The target is a tetratricopeptide repeat protein from Proteus mirabilis, possibly just one domain of it.

Target sequence: VKQDYHNAFLWSQKAAEQGEALAQLRLGNLYYDGQGVKQDYHNAFLWTQKAAEQGEALAQLRLGNLYYDGQGVKQDYHNAFLWFQKAAE

Starting antibody Fv, with each chain numbered sequentially: VH: QVQLQQSGAELVKPGASVKLSCTPSGFTIPKFVIQWVKQRPEQGLEWIGRIILLSLNTKYDPKFQGKATITADTSSNTAYLQLSSLTSEDTAVYYCASFWLDPDTDGIYDYWGQGTTVTVSS VL: DIEMTQSPSSLGVSVGEKVTMSCKSSQNLFSSSYNKNLLAWYQQKPGQSPKLLIYWASTRYSGVPDRFTGTGSGTDFTLTISSVKAEDLAVYYCQQYYDVILTFGAGTKLELK

The predicted pose of the binder on its target:
């Protein structure tokens, strides 16, 4: 329900701002889906990138998808496959 | 050496469903994008859609929405194409193809399976 | 969808001839990310799977003979075979990969006179 999503956004935002990789991934997903916050592919990319750079494998997969389709970032197959490769390590 | 092995020919009745498989073999390719392409007898190539094997993310040409479902089993790196509510228009050869760019070398790799013939007849 | 229009639909040739075939897209295929046009050419011989010849409009795929040349930019693209060999008799397809929904042209069939 909408209230549950907004609460999830607020908790994820607090934890993500403190550097928690899984919270950064969750925040990226909430921005991607527009749940609890207005949909924003650019913020989805930025927060997903932060989690991926910390080594979170699922974030690395999602960052690859964002690059592959050019969502919130300029489309780029090189970076897409780079991040897919990192996620598979 | 990478090869895409596709499942065997299918003879099916109108209204049925069929599920085709595509299995990469050779050294590791878990990062591959598997695409599905339709070619009706003596006609051109039609892109159906693709799946990114590692993430299971899919995209379809809108004309195949509701007709085609692309899935994969990440443990075997096998991609599947399911075709539903078959009609004579679905009689075709179905190819899987893989594309990837090696980010270390910027090399492009493009591989095609041998094709699977689906024949829809009453 | 980006429409791809190939011409001619078929082309009769003799071995040794130079041939040119056209591919036009309904939208500009130039990507500033790659500084390249996102267009490919495929060759399909009877009974075989398609094979990549050219990508980025003008880059030959590994193992493709230098008699195959891709040119053009934006919306207008050309495949040239400088001296046709018997083994080049096939259908040639262009394909755009600019959009997330990929599309092929209808093909140009190269056949003996």
């Amino acid at each position: 329900v909408k209230q549950d999503y907004h609460n999830a956004f607020l908790w994820s935002q607090k934890a993500a701002e403190q550097g928690e990789a899984l919270a950064q991934l969750r925040l990226g997903n909430l921005y991607y889906d527009g749940q609890g916050v207005k949909q924003d592919y650019h913020n989805a990319f930025l927060w997903t990138q932060k989690a991926a750079e910390q080594g979170e494998a699922l974030a690395q997969l999602r960052l690859g998808n964002l690059y592959y389709d050019g969502q919130g970032v300029k489309q780029d197959y090189h970076n897409a496959f780079l991040w897919f490769q990192k996620a598979a390590e | 050496q990478v090869q895409l092995q596709q499942s065997g020919a299918e003879l099916v009745k109108p209204g049925a469903s069929v599920k085709l498989s595509c299995t990469p073999s050779g050294f590791t390719i878990p990062k591959f994008v598997i695409q599905w392409v339709k070619q009706r007898p003596e006609q051109g190539l039609e892109w159906i859609g693709r799946i990114i094997l590692l993430s299971l993310n899919t995209k379809y040409d809108p004309k195949f929405q509701g007709k085609a479902t692309i899935t994969a089993d990440t443990s075997s790196n096998t991609a599947y194409l399911q075709l539903s509510s078959l009609t004579s228009e679905d009689t075709a050869v179905y190819y899987c193809a893989s594309f990837w760019l090696d980010p270390d070398t910027d090399g492009i790799y493009d591989y095609w399976g041998q094709g699977t013939t689906v024949t829809v007849s009453s | 969808d980006i429409e791809m229009t190939q011409s001619p639909s078929s082309l009769g040739v003799s071995v040794g001839e130079k041939v040119t075939m056209s591919c036009k897209s309904s939208q500009n295929l130039f990507s500033s990310s790659y500084n390249k046009n996102l267009l490919a050419w495929y060759q399909q011989k009877p009974g075989q799977s398609p094979k990549l010849l050219i990508y980025w409009a003008s880059t030959r795929y590994s193992g493709v003979p230098d008699r195959f040349t891709g040119t053009g930019s934006g919306t207008d693209f050309t495949l040239t075979i400088s001296s046709v060999k018997a083994e080049d008799l096939a259908v040639y397809y262009c394909q755009q990969y600019y959009d997330v929904i990929l599309t092929f042209g209808a093909g140009t069939k190269l056949e003996l006179k």

The target's site is mostly helical, with aromatic Tyr68, Tyr77, Phe81 and Phe84 beside polar Asn65, Asp69, His78 and Gln85, plus a loop containing Gln75 and Asp76. All structures and binding effects here are computed, not measured, and may be mistaken. Each trial changes the best design so far, called the parent.

Heavy-chain Arg50 packs against target Tyr68 and forms a salt bridge with Asp69, while heavy-chain Trp100 rests on Phe81. How does R50H + W100I look for binding?

Result: Poor; predicted binding deteriorates. No reliable pose emerges. Losing the charge pair or the broad aromatic surface could be responsible.

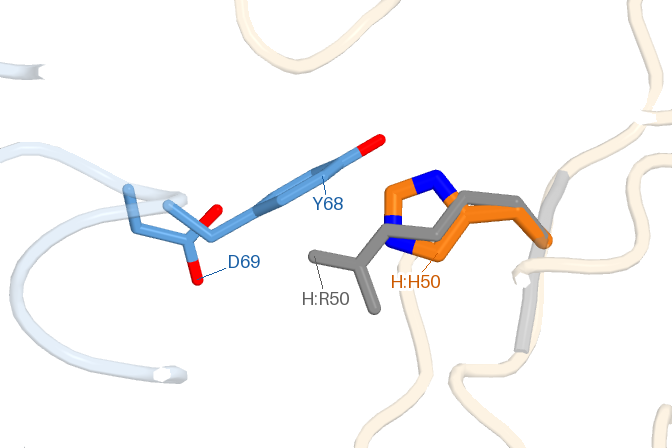
Heavy-chain R50H, overlaid on the parent's pose near target Tyr68 and Asp69, with the old side chain gray, the new one orange and target residues blue. Dashes in these pictures mark polar contacts in a single prediction; a bond that most other predictions lack is treated as absent in the text.

Heavy-chain Asp106 hydrogen-bonds to target His78, and light-chain Ser33 to the backbone of Gln75. True or false: compared with the parent, D106T + S33L changes binding very little.

Result: False; modelled binding deteriorates, and the antibody cannot be placed with confidence. Threonine lacks aspartate's charge and leucine lacks serine's hydroxyl, so either hydrogen bond may suffer.

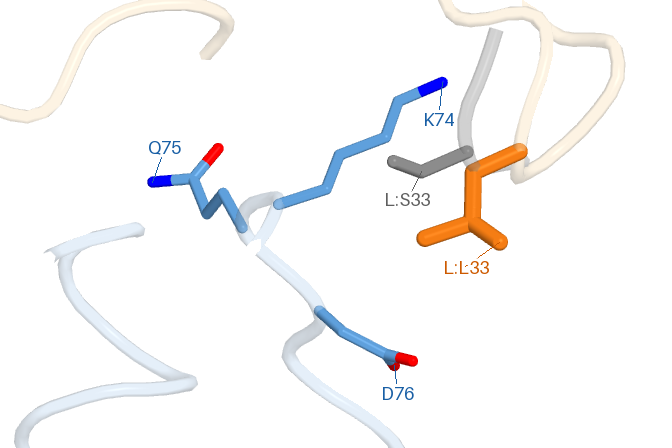
Light-chain S33L near target Lys74, Gln75 and Asp76.

Light-chain Tyr34 lies against target Asp76 and Tyr77 and hydrogen-bonds to the Tyr77 backbone. Does combining light-chain Y34V with heavy-chain R50W, at the Asp69 salt bridge, give tighter binding than the parent?

Result: No, binding is predicted to be weaker, with an uncertain pose. Both changes remove a polar interaction partner, and their effects cannot be separated.

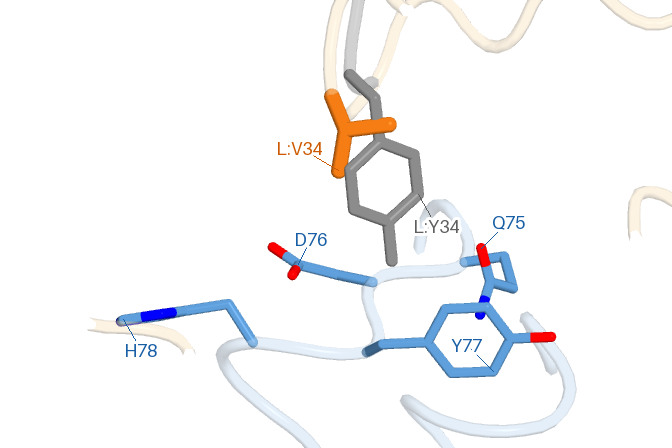
Light-chain Y34V, overlaid on the parent's pose near target Gln75, Asp76, Tyr77 and His78.

Heavy-chain Lys31 packs against target Phe84 and Gln85, while light-chain Tyr97 grazes Tyr77. How does K31D + Y97L look for binding?

Result: Poor; computed binding worsens. Without a dependable pose, the cause is unclear, though both replacements are shorter and might fall short of the target.

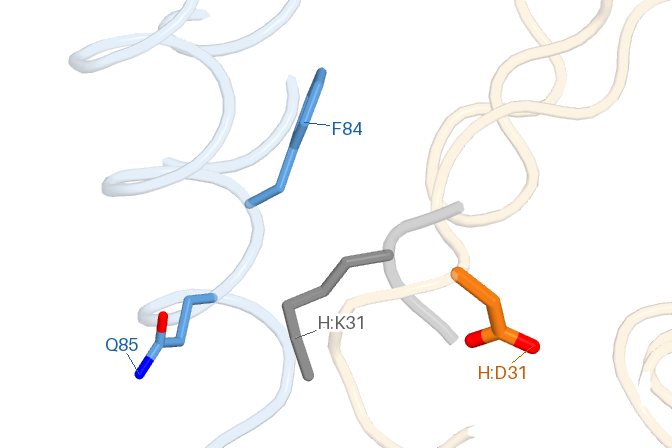
Heavy-chain K31D, overlaid on the parent's pose near target Phe84 and Gln85.

Light-chain Tyr34 still contacts target Asp76 and Tyr77. True or false: Y34N alone changes binding very little.

Result: False; predicted binding improves greatly, and this variant becomes the parent. Asn34 keeps the hydrogen bond to the Tyr77 backbone and adds one to Gln75. The ring's packing disappears, as does heavy-chain Leu101's contact with His78. A compact amide, able to donate and accept hydrogen bonds, probably suits this polar loop better than a bulky ring.

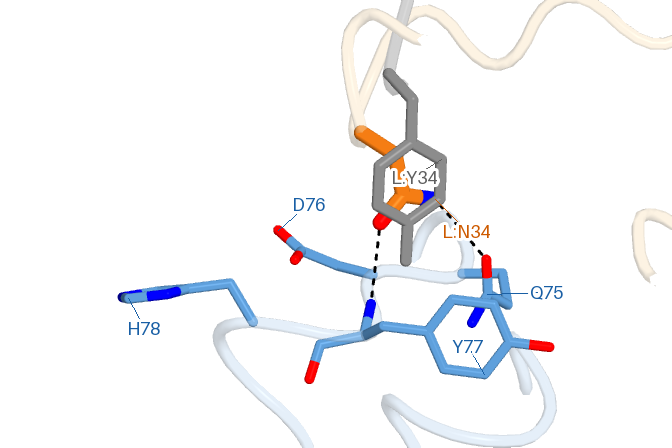
Light-chain Y34N near target Gln75, Asp76, Tyr77 and His78.

Heavy-chain Arg50 contacts target Tyr68 and Asp69. Does the variant with R50W alone bind more tightly than the parent?

Result: No, it is expected to bind far less tightly, and no trustworthy pose is found. This isolates the change. Tryptophan offers packing surface but no positive charge, which suggests that the salt bridge, or arginine's slender shape, matters here.

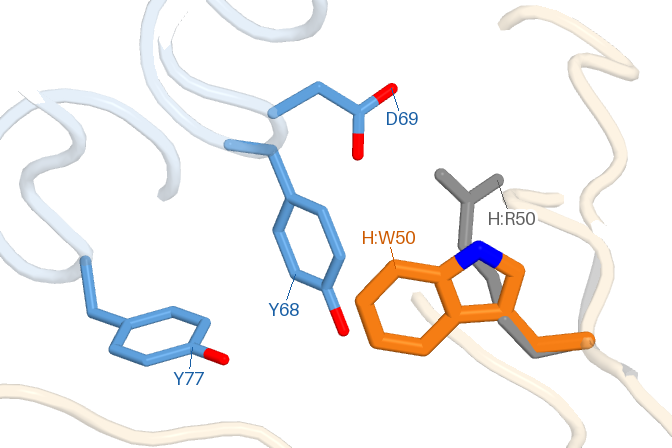
Heavy-chain R50W, overlaid on the parent's pose near target Tyr68, Asp69 and Tyr77.

In the third heavy-chain binding loop, Leu101 packs against target Phe81 and Asp106 hydrogen-bonds to His78. How does L101I + D106P look for binding?

Result: Very poor; modelled binding deteriorates sharply. Ile101 touches both Tyr77 and Phe81, but Pro106 makes no lasting contact. Heavy-chain Phe99 also loses Phe81, and Ser55 loses Leu61. Proline cannot replace the hydrogen bond and may distort the loop, although isoleucine could share the blame.

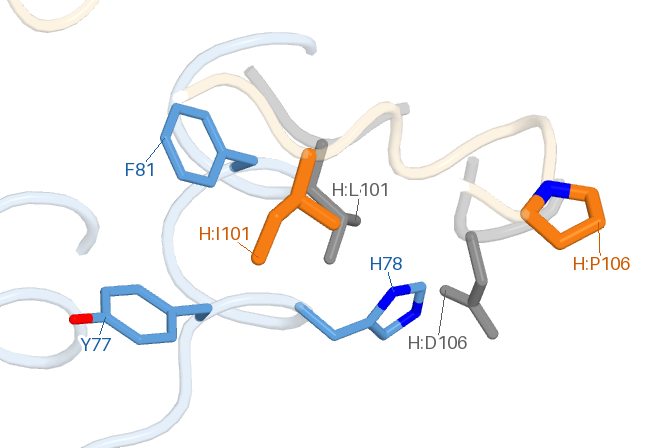
Heavy-chain L101I + D106P near target Tyr77, His78 and Phe81.

Heavy-chain Ile52 nestles against target Tyr68 and Phe84, and light-chain Val100 against Asp69. True or false: I52R + V100L changes binding very little.

Result: False; predicted binding falls steeply. Arg52 gains a hydrogen bond to Asn65 and a salt bridge with Asp69 but leaves both aromatic rings, while Leu100 stays on Asp69. Light-chain Leu38 picks up Tyr77, and heavy-chain Val33, Arg50 and Ser55 each lose a packing contact. The new polar bonds may not repay the lost hydrophobic fit, though neither change is tested alone.

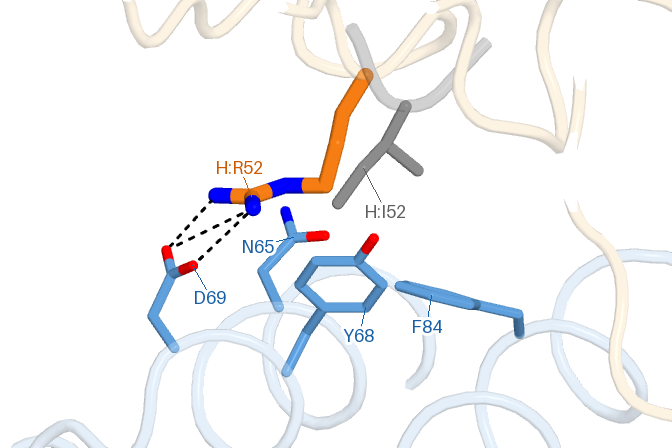
Heavy-chain I52R near target Asn65, Tyr68, Asp69 and Phe84.

Heavy-chain Ile29, in the first binding loop, has no persistent contact with the target. Does the I29V variant bind more tightly than the parent?

Result: No, about as tightly in the prediction, so the parent stays. Valine makes no stable contact either, so trimming one carbon probably leaves the interface undisturbed.

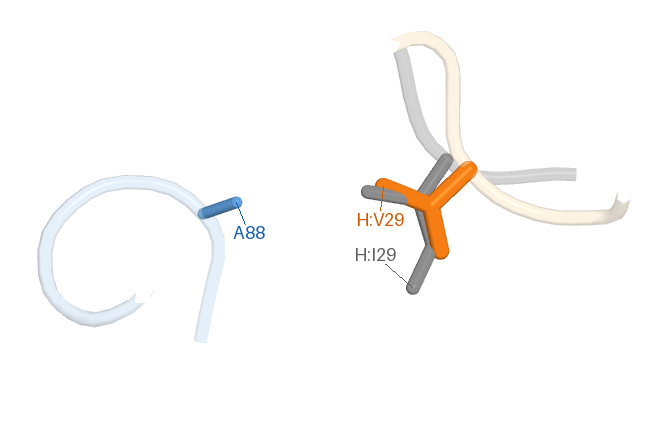
Heavy-chain I29V with target Ala88.

Heavy-chain Lys59 only brushes target Asp69 and Gln71. How does K59R look for binding?

Result: Unremarkable, with computed binding essentially unchanged and the parent retained. Arg59 forms a salt bridge with Asp69, while heavy-chain Ser55 loses Leu61. Since heavy-chain Arg50 already pairs with Asp69, a second partner may add little.

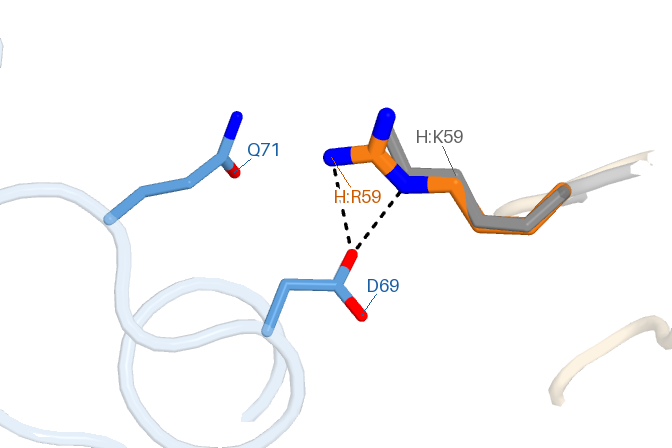
Heavy-chain K59R near target Asp69 and Gln71.

Heavy-chain Ile52 contacts target Tyr68 and Phe84, and heavy-chain Asn57 lies against Asn65. True or false: I52F + N57P changes binding very little.

Result: True, as modelled, and neither change is kept. Phe52 holds both rings and reaches Asn65, while Pro57 just skims Arg62 and Asn65. Nearby contacts reshuffle: heavy-chain Phe99 gains Tyr68, for example, as Arg50 loses it. Unlike arginine, phenylalanine preserves hydrophobic packing at position 52, which may explain the tolerance.

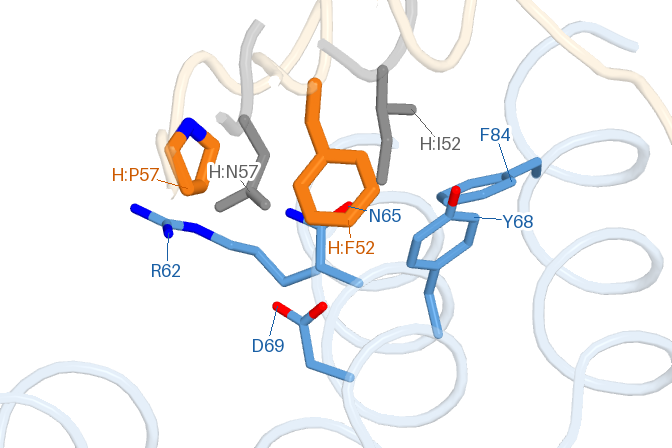
Heavy-chain I52F + N57P near target Arg62, Asn65, Tyr68, Asp69 and Phe84.

Heavy-chain Asp106 hydrogen-bonds to target His78. Does the D106N variant bind more tightly than the parent?

Result: No, it is predicted to bind less tightly, even though Asn106 keeps the hydrogen bond. The contacts alone do not explain this. A charged carboxylate may be the stronger partner for histidine, consistent with the setbacks involving threonine and proline here.

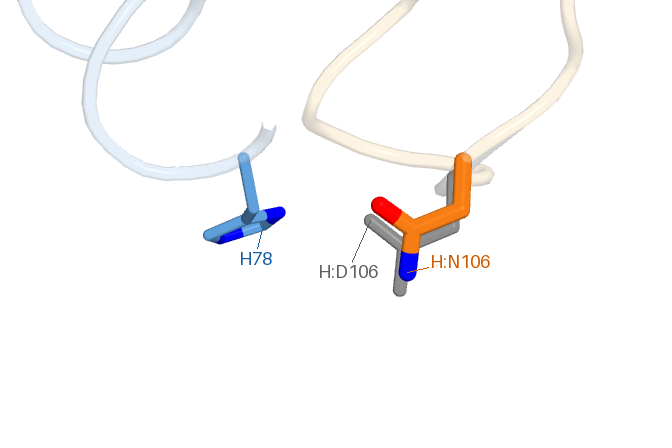
Heavy-chain D106N near target His78.

Light-chain Val100, in the third binding loop, packs against target Asp69. How does V100E look for binding?

Result: Poor; expected binding deteriorates. Glu100 places a negative charge close to Asp69, and the two probably repel.

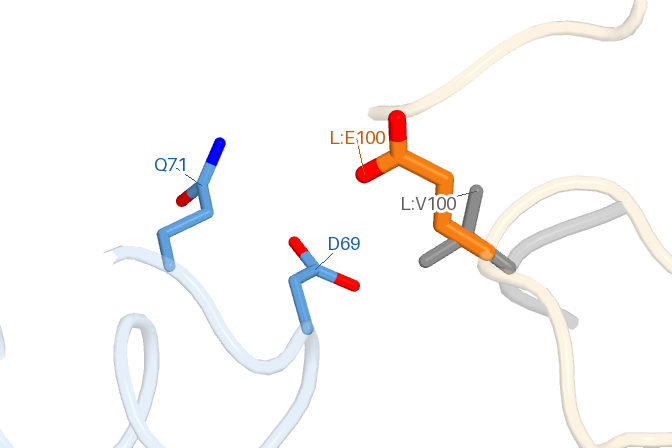
Light-chain V100E near target Asp69 and Gln71.

In the current parent, heavy-chain Lys31 lightly touches target Phe81 and Gln85, and heavy-chain Leu54 packs against Leu61 and Phe84. True or false: K31E + L54V changes binding very little.

Result: False; computed binding improves, and the pair carries forward. Glu31 packs against Phe84 and Gln85, Val54 keeps both of leucine's contacts, and heavy-chain Phe99 gains Tyr68. The fit may be snugger, but neither change can be credited alone. Negative charge at position 31 is evidently tolerable, so the earlier K31D setback may reflect aspartate's shorter reach or the accompanying change.

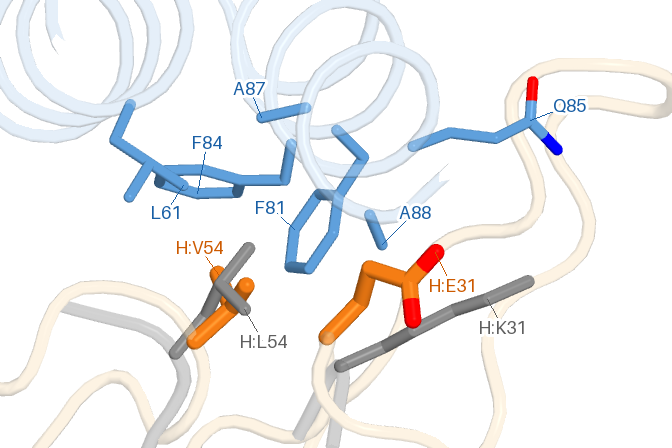
Heavy-chain K31E + L54V near target Leu61, Phe81, Phe84 and Gln85.

Light-chain Tyr97 now packs against target Tyr77 and hydrogen-bonds to it through its own backbone, while light-chain Leu102 makes no regular contact. Does the Y97W + L102K variant bind more tightly than the parent?

Result: Yes, more tightly by prediction, and both changes are kept. Trp97 preserves both interactions, and Lys102 faintly touches Tyr68 and Tyr77. The larger ring may cover Tyr77 better, but the contacts differ too little to settle which change helps.

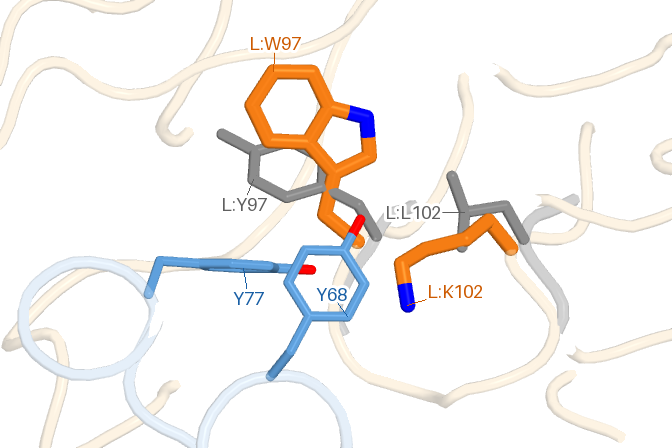
Light-chain Y97W + L102K near target Tyr68 and Tyr77.

The best design overall combines heavy-chain K31E + L54V with light-chain Y34N + Y97W + L102K. Its modelled interface is confident, and it is predicted to bind far better than the starting antibody.

Final sequence: VH: QVQLQQSGAELVKPGASVKLSCTPSGFTIPEFVIQWVKQRPEQGLEWIGRIILVSLNTKYDPKFQGKATITADTSSNTAYLQLSSLTSEDTAVYYCASFWLDPDTDGIYDYWGQGTTVTVSS VL: DIEMTQSPSSLGVSVGEKVTMSCKSSQNLFSSSNNKNLLAWYQQKPGQSPKLLIYWASTRYSGVPDRFTGTGSGTDFTLTISSVKAEDLAVYYCQQWYDVIKTFGAGTKLELK

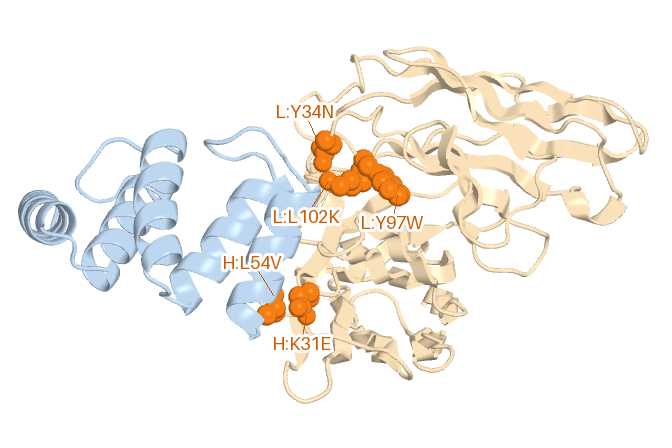
The final complex, with the target pale blue, the antibody pale orange and side chains that differ from the start as orange spheres.

The predictions favor a binder that covers the target's aromatic patch and meets the surrounding polar groups precisely. On the heavy chain, that means hydrophobic Val33, Ile52, Val54, Phe99, Trp100, Leu101 and Pro103 over target Leu61, Tyr68, Tyr77, Phe81 and Phe84. It also means positive Arg50 for Asp69 and negative Asp106 for His78, with Glu31 fitting against Phe84 and Gln85.

On the light chain, they favor small hydrogen-bonding residues along the target's loop, Ser33 and especially Asn34, with an aromatic ring at 97 against Tyr77 and an uncharged residue at 100.

They argue against an acid beside target Asp69, tryptophan in place of heavy-chain Arg50, and neutralizing heavy-chain Asp106. More tentatively, they discourage trading hydrophobic packing at heavy-chain 52 for charge. Extra salt bridges to Asp69 bring no predicted gain in the variants tried.